A lone tyrosine is the only aromatic residue in a largely helical site, rich in acidic and aliphatic side chains, on the target, a trigger factor C-terminal domain-containing protein. All structures and binding effects described here are computed; none is measured.

Target sequence: MNDNQHTQVNIQATMITKAQLSSVGINLPDDQAQALIQHVEDTVNERISEEIVDSLDDAQLAELVALQGDDVPAEQVEAWIRERVPEYDEIIEDNVTIVLGELVENSEAIQQQ

Starting minibinder, 76 residues: NRFIMRYNILFRAVERLVANPSPAAIEILKILIPFTEQIIRALRRAGDYEFAERNQRLLNETKEALEYVTEEVRAR

Backbone model:
């Protein structure tokens, strides 16, 4: 019962929701919201990947690289990361906040011209 | 989809290994090459030619990185 909202697709669209856009004052039609969500997720994913790799030593990096076979499920890779990078969920949440905050700042800066 | 995060991780890994040459970096780059080739073949079989091309560029960069890092390690 406590994980019913956890039915979302893995890395596709689970980081950012339309509700999170609304929480920072961004209210768009569904098709425009989805395009913005995809852009934000791409940006967050790049930032997260950098932090994850930078937090690993060479032996751990070699292990992560070895998990890149096409028959290794994404869930297995994510579990491996969570075990070695205990702040993984915090890294995701913090970067979502940063990227959404930058969107709000850019919108305000443009309008002050 | 499942390859987007893998792509970003591998891209960042190559950047780090080029910045910090070592015998371990050589071994990691050598492991990366056949895995990336495998991913490219899987993407082409699935018809995702655009993402296969992105991974082909990453493969080329990884091979160049291996040559560079190998020379840096031998030079010391």

Each design makes substitutions in the reference, the best binder so far, and replaces it only by ranking higher.

Problem: Can a design with threonine in place of Ile28 out-bind the starting reference?

Solution: No, the prediction is a tie. On the binder's second helix, isoleucine rests against the target's Ala62 and Val65. The smaller threonine keeps only Val65, which apparently suffices.

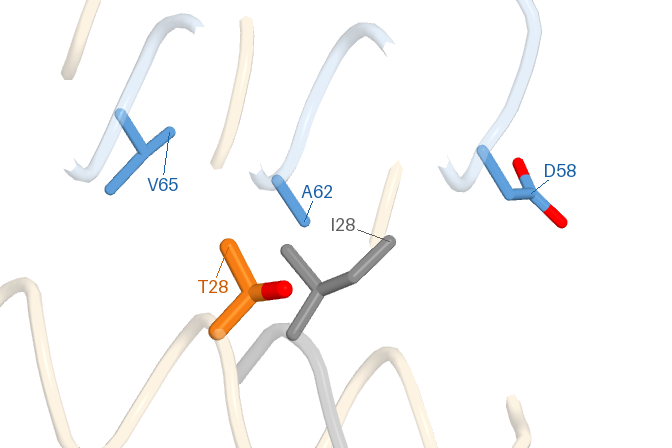
Threonine (orange, new) replaces Ile28 (gray, old) beside target Asp58, Ala62 and Val65 (blue). Each close-up shows one of several predicted models, with close polar atoms joined by dashes; the description keeps to bonds found in a majority of the models.

Problem: Do tryptophan in place of Arg16 and arginine in place of Gln38 leave binding intact?

Solution: No, they severely impair predicted binding. Arg16, on the first helix, forms a salt bridge with target Asp58 and hydrogen bonds to the backbone of Val53 and Leu56, while Gln38 touches target Asp70. The variant cannot be placed reliably. Losing the arginine's network is a plausible cause, but neither substitution is isolated.

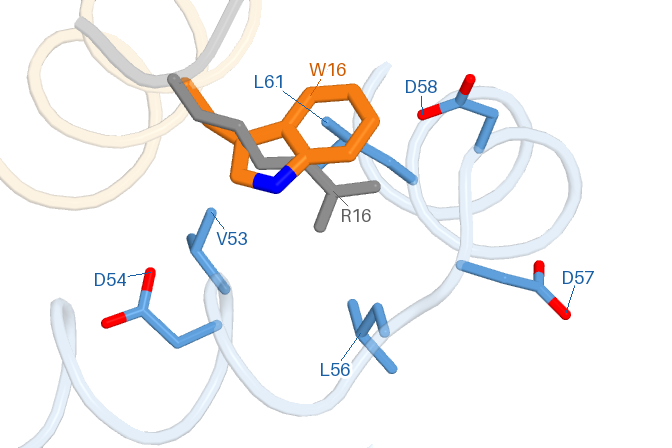
Tryptophan replaces Arg16, overlaid on the earlier pose near target Val53, Leu56 and Asp58.

Problem: Is it correct that a design with valine in place of Arg12 outperforms the reference?

Solution: No, it is predicted to underperform. Arg12, on the first helix, lies along target Glu50 and Val53 and pairs with Asp54. Valine lacks both the reach and the charge, which may explain why the model finds no convincing way to dock it.

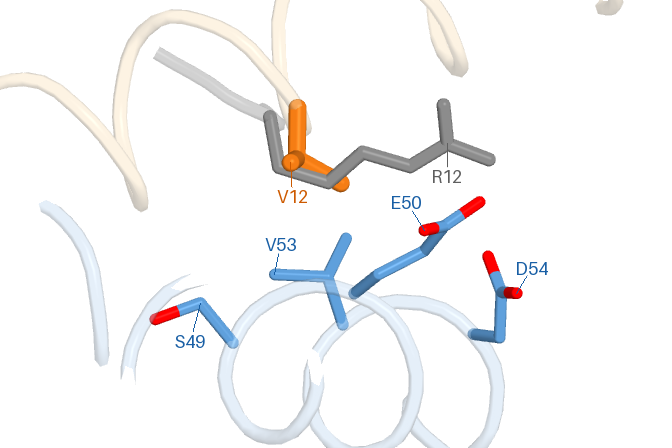
Valine replaces Arg12 near target Glu50, Val53 and Asp54.

Problem: Is methionine in place of Phe35 bad news for binding?

Solution: No, it is very good news in the prediction, and this design becomes the reference. Both side chains reach from the second helix to target Val65 and Ala66, but methionine trades Gly69 for Gln68. Binder Ala24 also meets target Asp58, although some other contacts lapse. A flexible nonpolar chain may fit this helix end better than a rigid ring.

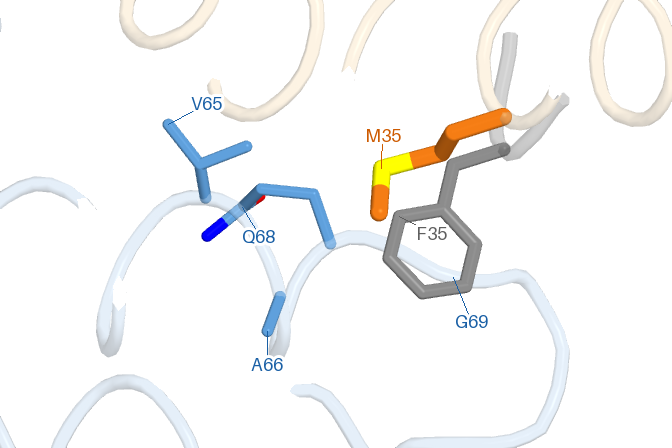
Methionine replaces Phe35 beside target Val65, Ala66, Gln68 and Gly69.

Problem: How does isoleucine in place of Met5 stack up against the reference?

Solution: It falls behind on computed binding. This first-helix position exchanges target Ile11 for Val9 and Asn45. Both side chains are hydrophobic, so isoleucine's branched shape may be the difficulty.

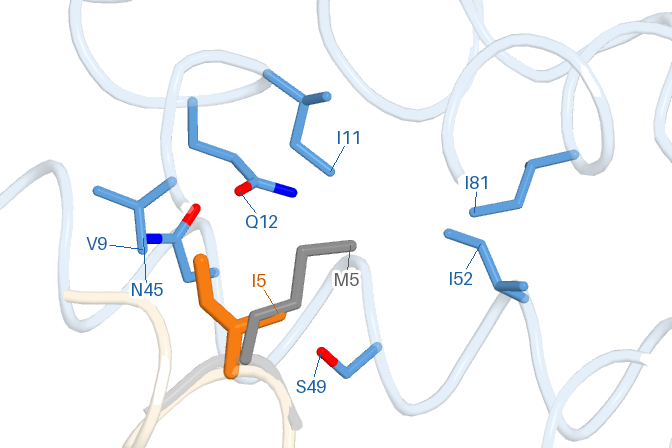
Isoleucine replaces Met5 near target Val9, Ile11 and Asn45.

Problem: With valine in place of Arg2 and lysine in place of Asn8, is the binder stronger or weaker?

Solution: Much weaker, by prediction. In the binder's opening loop, valine loses arginine's hydrogen bonds to the target backbone at Gly69 and Val72. On the first helix, lysine keeps the contact with target Glu46 and adds a salt bridge to Asp42, but the binder shifts position. Neither substitution can be blamed alone.

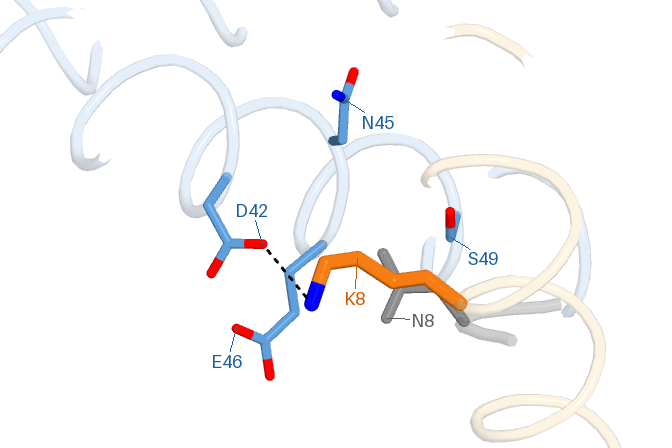
Lysine replaces Asn8 near target Asp42, Asn45 and Glu46.

Problem: Can a design with tyrosine in place of Phe3 and phenylalanine in place of Asn8 out-bind the reference?

Solution: Yes, it is predicted to, and both substitutions carry forward. Where Phe3 has no lasting partner, tyrosine hydrogen-bonds to target Asp70. Phe8 spreads across target Asn45 as well as Glu46. Either or both could supply the gain.

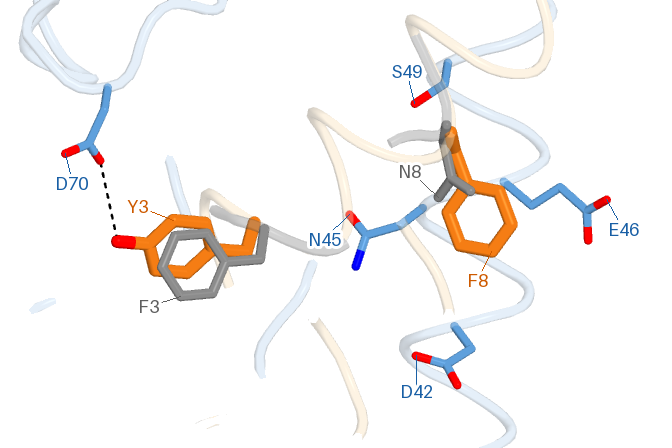
Phenylalanine replaces Asn8 and tyrosine replaces Phe3, with target Asn45, Glu46 and Asp70.

Problem: Does tryptophan in place of Arg2 leave binding intact?

Solution: No, it greatly impairs modelled binding. In this reference Arg2 has no persistent contact, whereas tryptophan leans on target Ala74 and Val77. The added packing does not explain the loss.

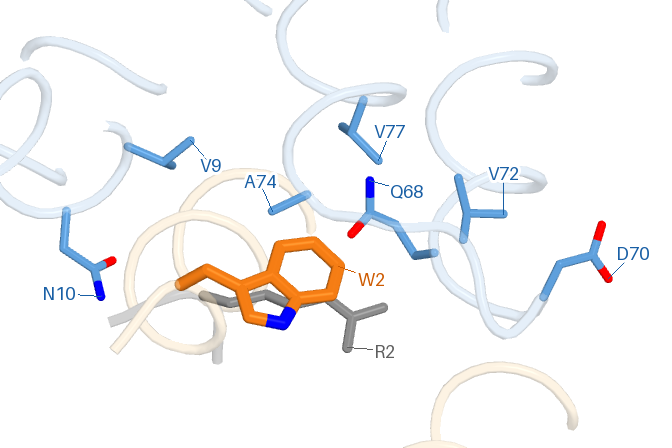
Tryptophan replaces Arg2 near target Val72, Ala74 and Val77.

Problem: Is it correct that tyrosine in place of Phe8 outperforms the reference?

Solution: No, predicted performance is on par, so phenylalanine stays. The ring still covers target Asn45 and Glu46, and tyrosine adds a hydrogen bond to Asp42. That bond may only repay the cost of taking polar groups out of water.

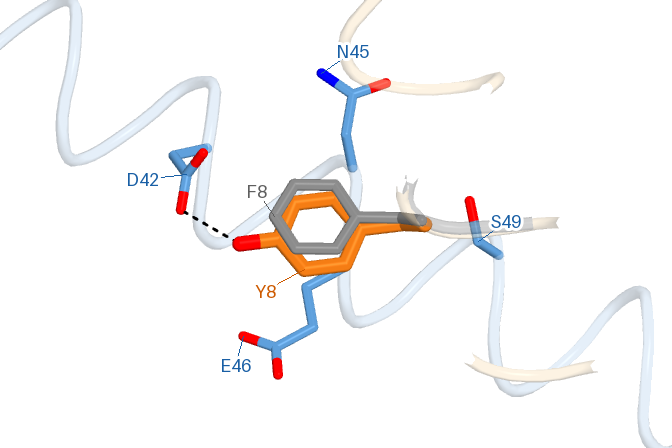
Tyrosine replaces Phe8 beside target Asp42, Asn45 and Glu46.

Problem: Is proline in place of Arg2 bad news for binding?

Solution: No, it is good news for predicted binding, and proline joins the reference. Neither residue holds on to the target, so contacts offer no explanation. Proline restricts the backbone and may steady the entry into the first helix.

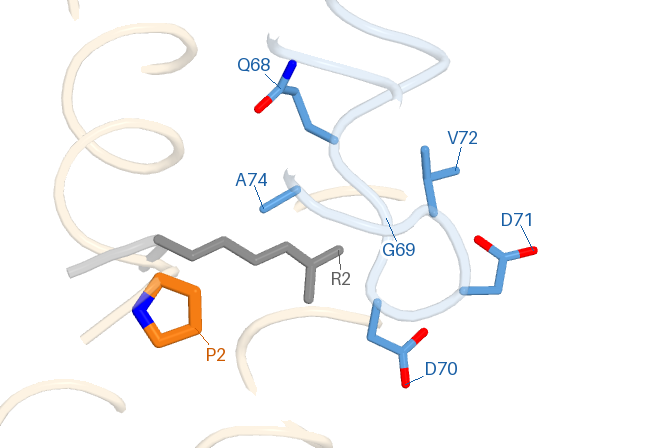
Proline replaces Arg2, with target Gly69, Val72 and Ala74.

Problem: How does a design with alanine in place of Leu32 and valine in place of Met35 stack up?

Solution: Roughly level in the prediction, so the reference stands. Alanine only grazes leucine's partner, target Val65. Valine also gives up that residue but retains target Ala66 and Gln68. New packing elsewhere, including binder Leu17 against target Leu61, may compensate.

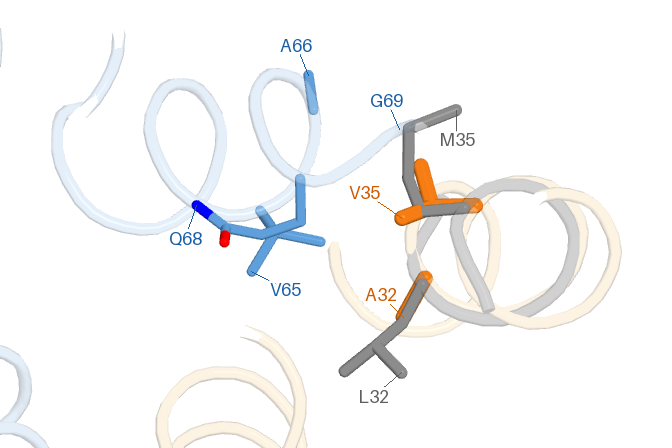
Valine replaces Met35 and alanine replaces Leu32 near target Val65, Ala66 and Gln68.

Problem: Does glutamate in place of Gln38 make a stronger or weaker binder?

Solution: Weaker, as modelled. From the second helix, glutamine touches target Gly69 and hydrogen-bonds to the backbone of Asp70; glutamate keeps neither contact. It lacks the amide's hydrogen-bond donor, and this acidic loop probably repels it.

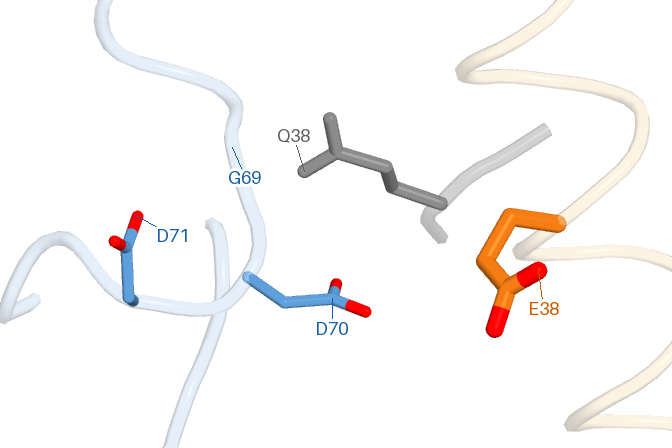
Glutamate replaces Gln38 beside target Gly69, Asp70 and Asp71.

Problem: Can a design with tyrosine in place of Arg16 and asparagine in place of Ile28 out-bind the reference?

Solution: No, its predicted binding falls far short. Tyrosine keeps target Leu61 and hydrogen-bonds to Asp58, but the salt bridge and backbone bonds disappear. Ile28 here spans target Asp58, Leu61, Ala62 and Val65, while the polar asparagine retains only Ala62. Both losses may contribute.

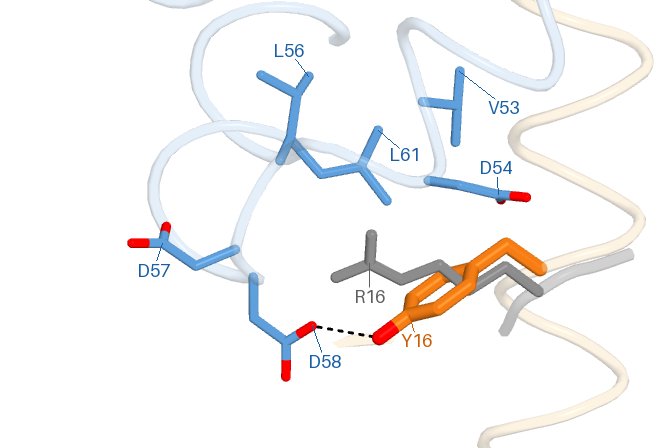
Tyrosine replaces Arg16 near target Val53, Leu56, Asp58 and Leu61.

Problem: Does glutamate in place of Leu10 leave binding intact?

Solution: No, it impairs computed binding. Leucine, on the first helix, nestles against target Val65 and Gln68. Glutamate engages neither, and binder Arg6 loses its bonds to target Gly69 and Val72. A charge seems ill suited to this partly nonpolar patch.

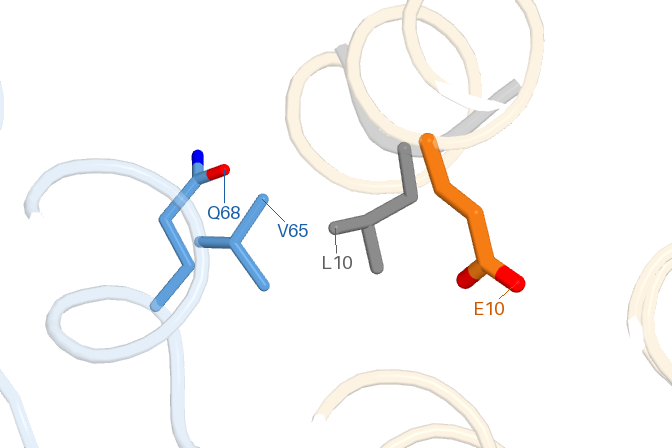
Glutamate replaces Leu10 beside target Val65 and Gln68.

Problem: Is it correct that asparagine in place of Met35 outperforms the reference?

Solution: No, it is expected to underperform. Asparagine hydrogen-bonds to the backbone of target Val65 and touches Gln68 and Gly69, but gives up methionine's packing against Val65 and Ala66. Nonpolar cover appears more valuable here than the new bond.

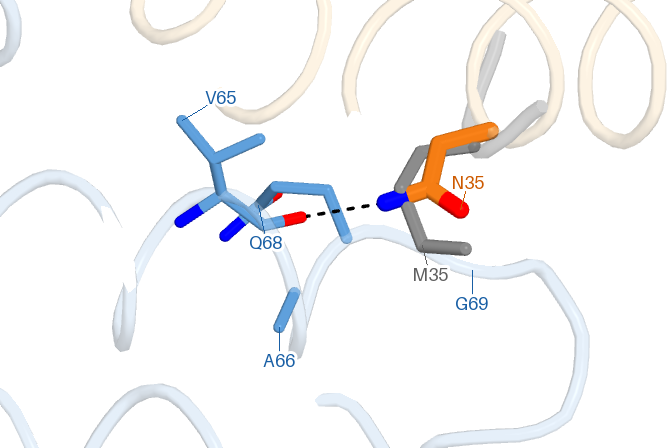
Asparagine replaces Met35 near target Val65, Ala66, Gln68 and Gly69.

Problem: Is tyrosine in place of Met5 bad news for binding?

Solution: Yes, very bad news in the prediction. Methionine now only brushes the target, around Ile48 and Tyr88. Tyrosine presses against target Ile11 and Ile81, while binder Ile4 loses target Asn45. Since isoleucine also ranks lower, this space may favor a slender, flexible chain.

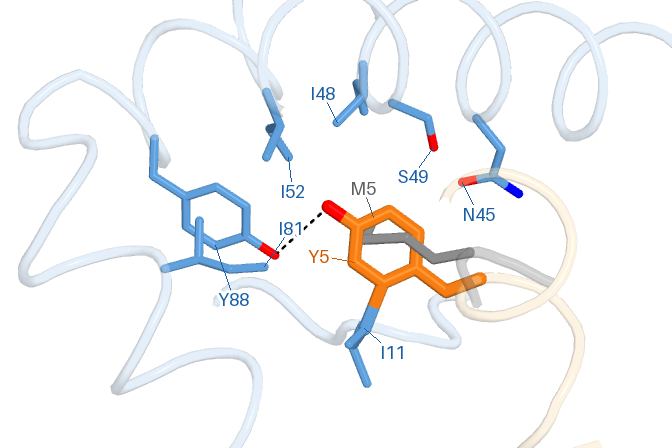
Tyrosine replaces Met5 among target Ile11, Ile48, Ile81 and Tyr88.

Problem: How does a design with glutamine in place of Arg6 and tyrosine in place of Arg12 stack up?

Solution: Behind the reference on predicted binding. From the first helix, Arg6 hydrogen-bonds to the target backbone at Gln68, Gly69 and Val72; the shorter glutamine reaches only Gln68. Tyrosine preserves Arg12's packing but forfeits the salt bridge to target Asp54. The two effects cannot be separated.

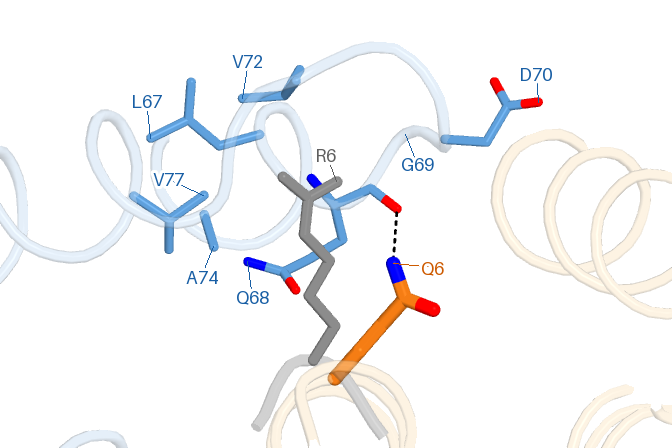
Glutamine replaces Arg6 near target Gln68, Gly69 and Val72.

Problem: With leucine in place of Phe8 and glutamine in place of Ile28, is the binder stronger or weaker?

Solution: Far weaker, as computed. Leucine keeps target Asn45 and Glu46 but loses Asp42, and glutamine keeps target Ala62 and Val65 but loses Asp58 and Leu61. Thinner packing on both helices may be responsible, despite new contacts from binder Met5.

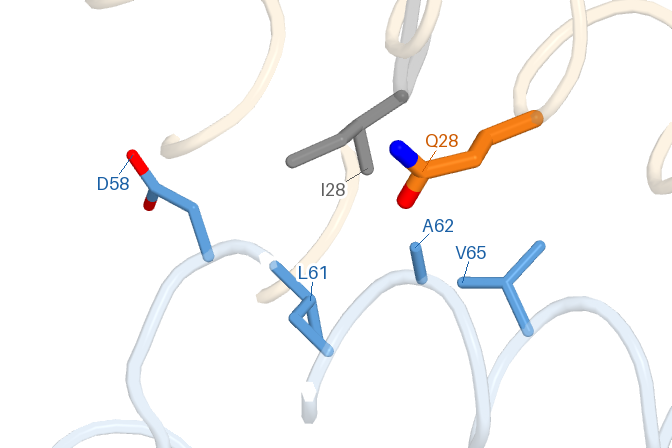
Glutamine replaces Ile28 beside target Asp58, Leu61, Ala62 and Val65.

Problem: Can a design with asparagine in place of Arg16 out-bind the reference?

Solution: No, it is predicted to fall far short. Short, neutral asparagine merely skims target Val53 and Asp54, losing arginine's backbone bonds, salt bridge and packing. As a single substitution, it points directly to the importance of Arg16.

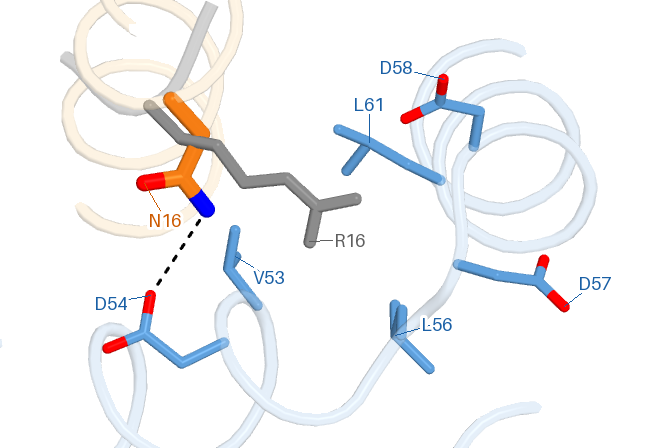
Asparagine replaces Arg16 near target Val53, Asp54 and Asp58.

The best design overall has proline in place of Arg2, tyrosine in place of Phe3, phenylalanine in place of Asn8 and methionine in place of Phe35. Its predicted binding ranks far above the start, and its interface is modelled with confidence.

Final sequence: NPYIMRYFILFRAVERLVANPSPAAIEILKILIPMTEQIIRALRRAGDYEFAERNQRLLNETKEALEYVTEEVRAR

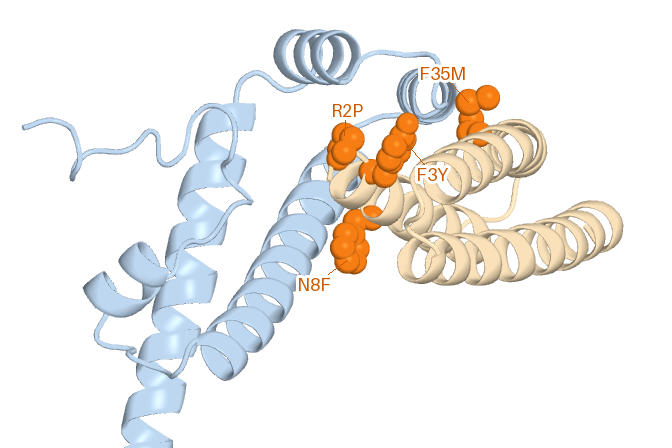
The final complex shows the target in pale blue and the binder in pale orange, with substituted side chains as orange spheres.

The predictions favor a binder with arginines along its first helix: Arg16 for target Asp58 and the nearby backbone, Arg12 for target Asp54 and, less certainly, Arg6 for the target backbone at Gln68, Gly69 and Val72. They favor nonpolar side chains around target Val65, notably binder Leu10 and Met35, with isoleucine or threonine at position 28. Flexible methionine suits binder position 5, neutral glutamine suits 38, and proline suits 2. Phenylalanine and tyrosine serve about equally at position 8, although the gain there is seen only together with Tyr3.

The predictions argue against replacing those arginines, against negative charge at binder positions 10 and 38, and against tryptophan at 2, isoleucine or tyrosine at 5, and phenylalanine or asparagine at 35. An extra contact alone is no reason to expect stronger binding.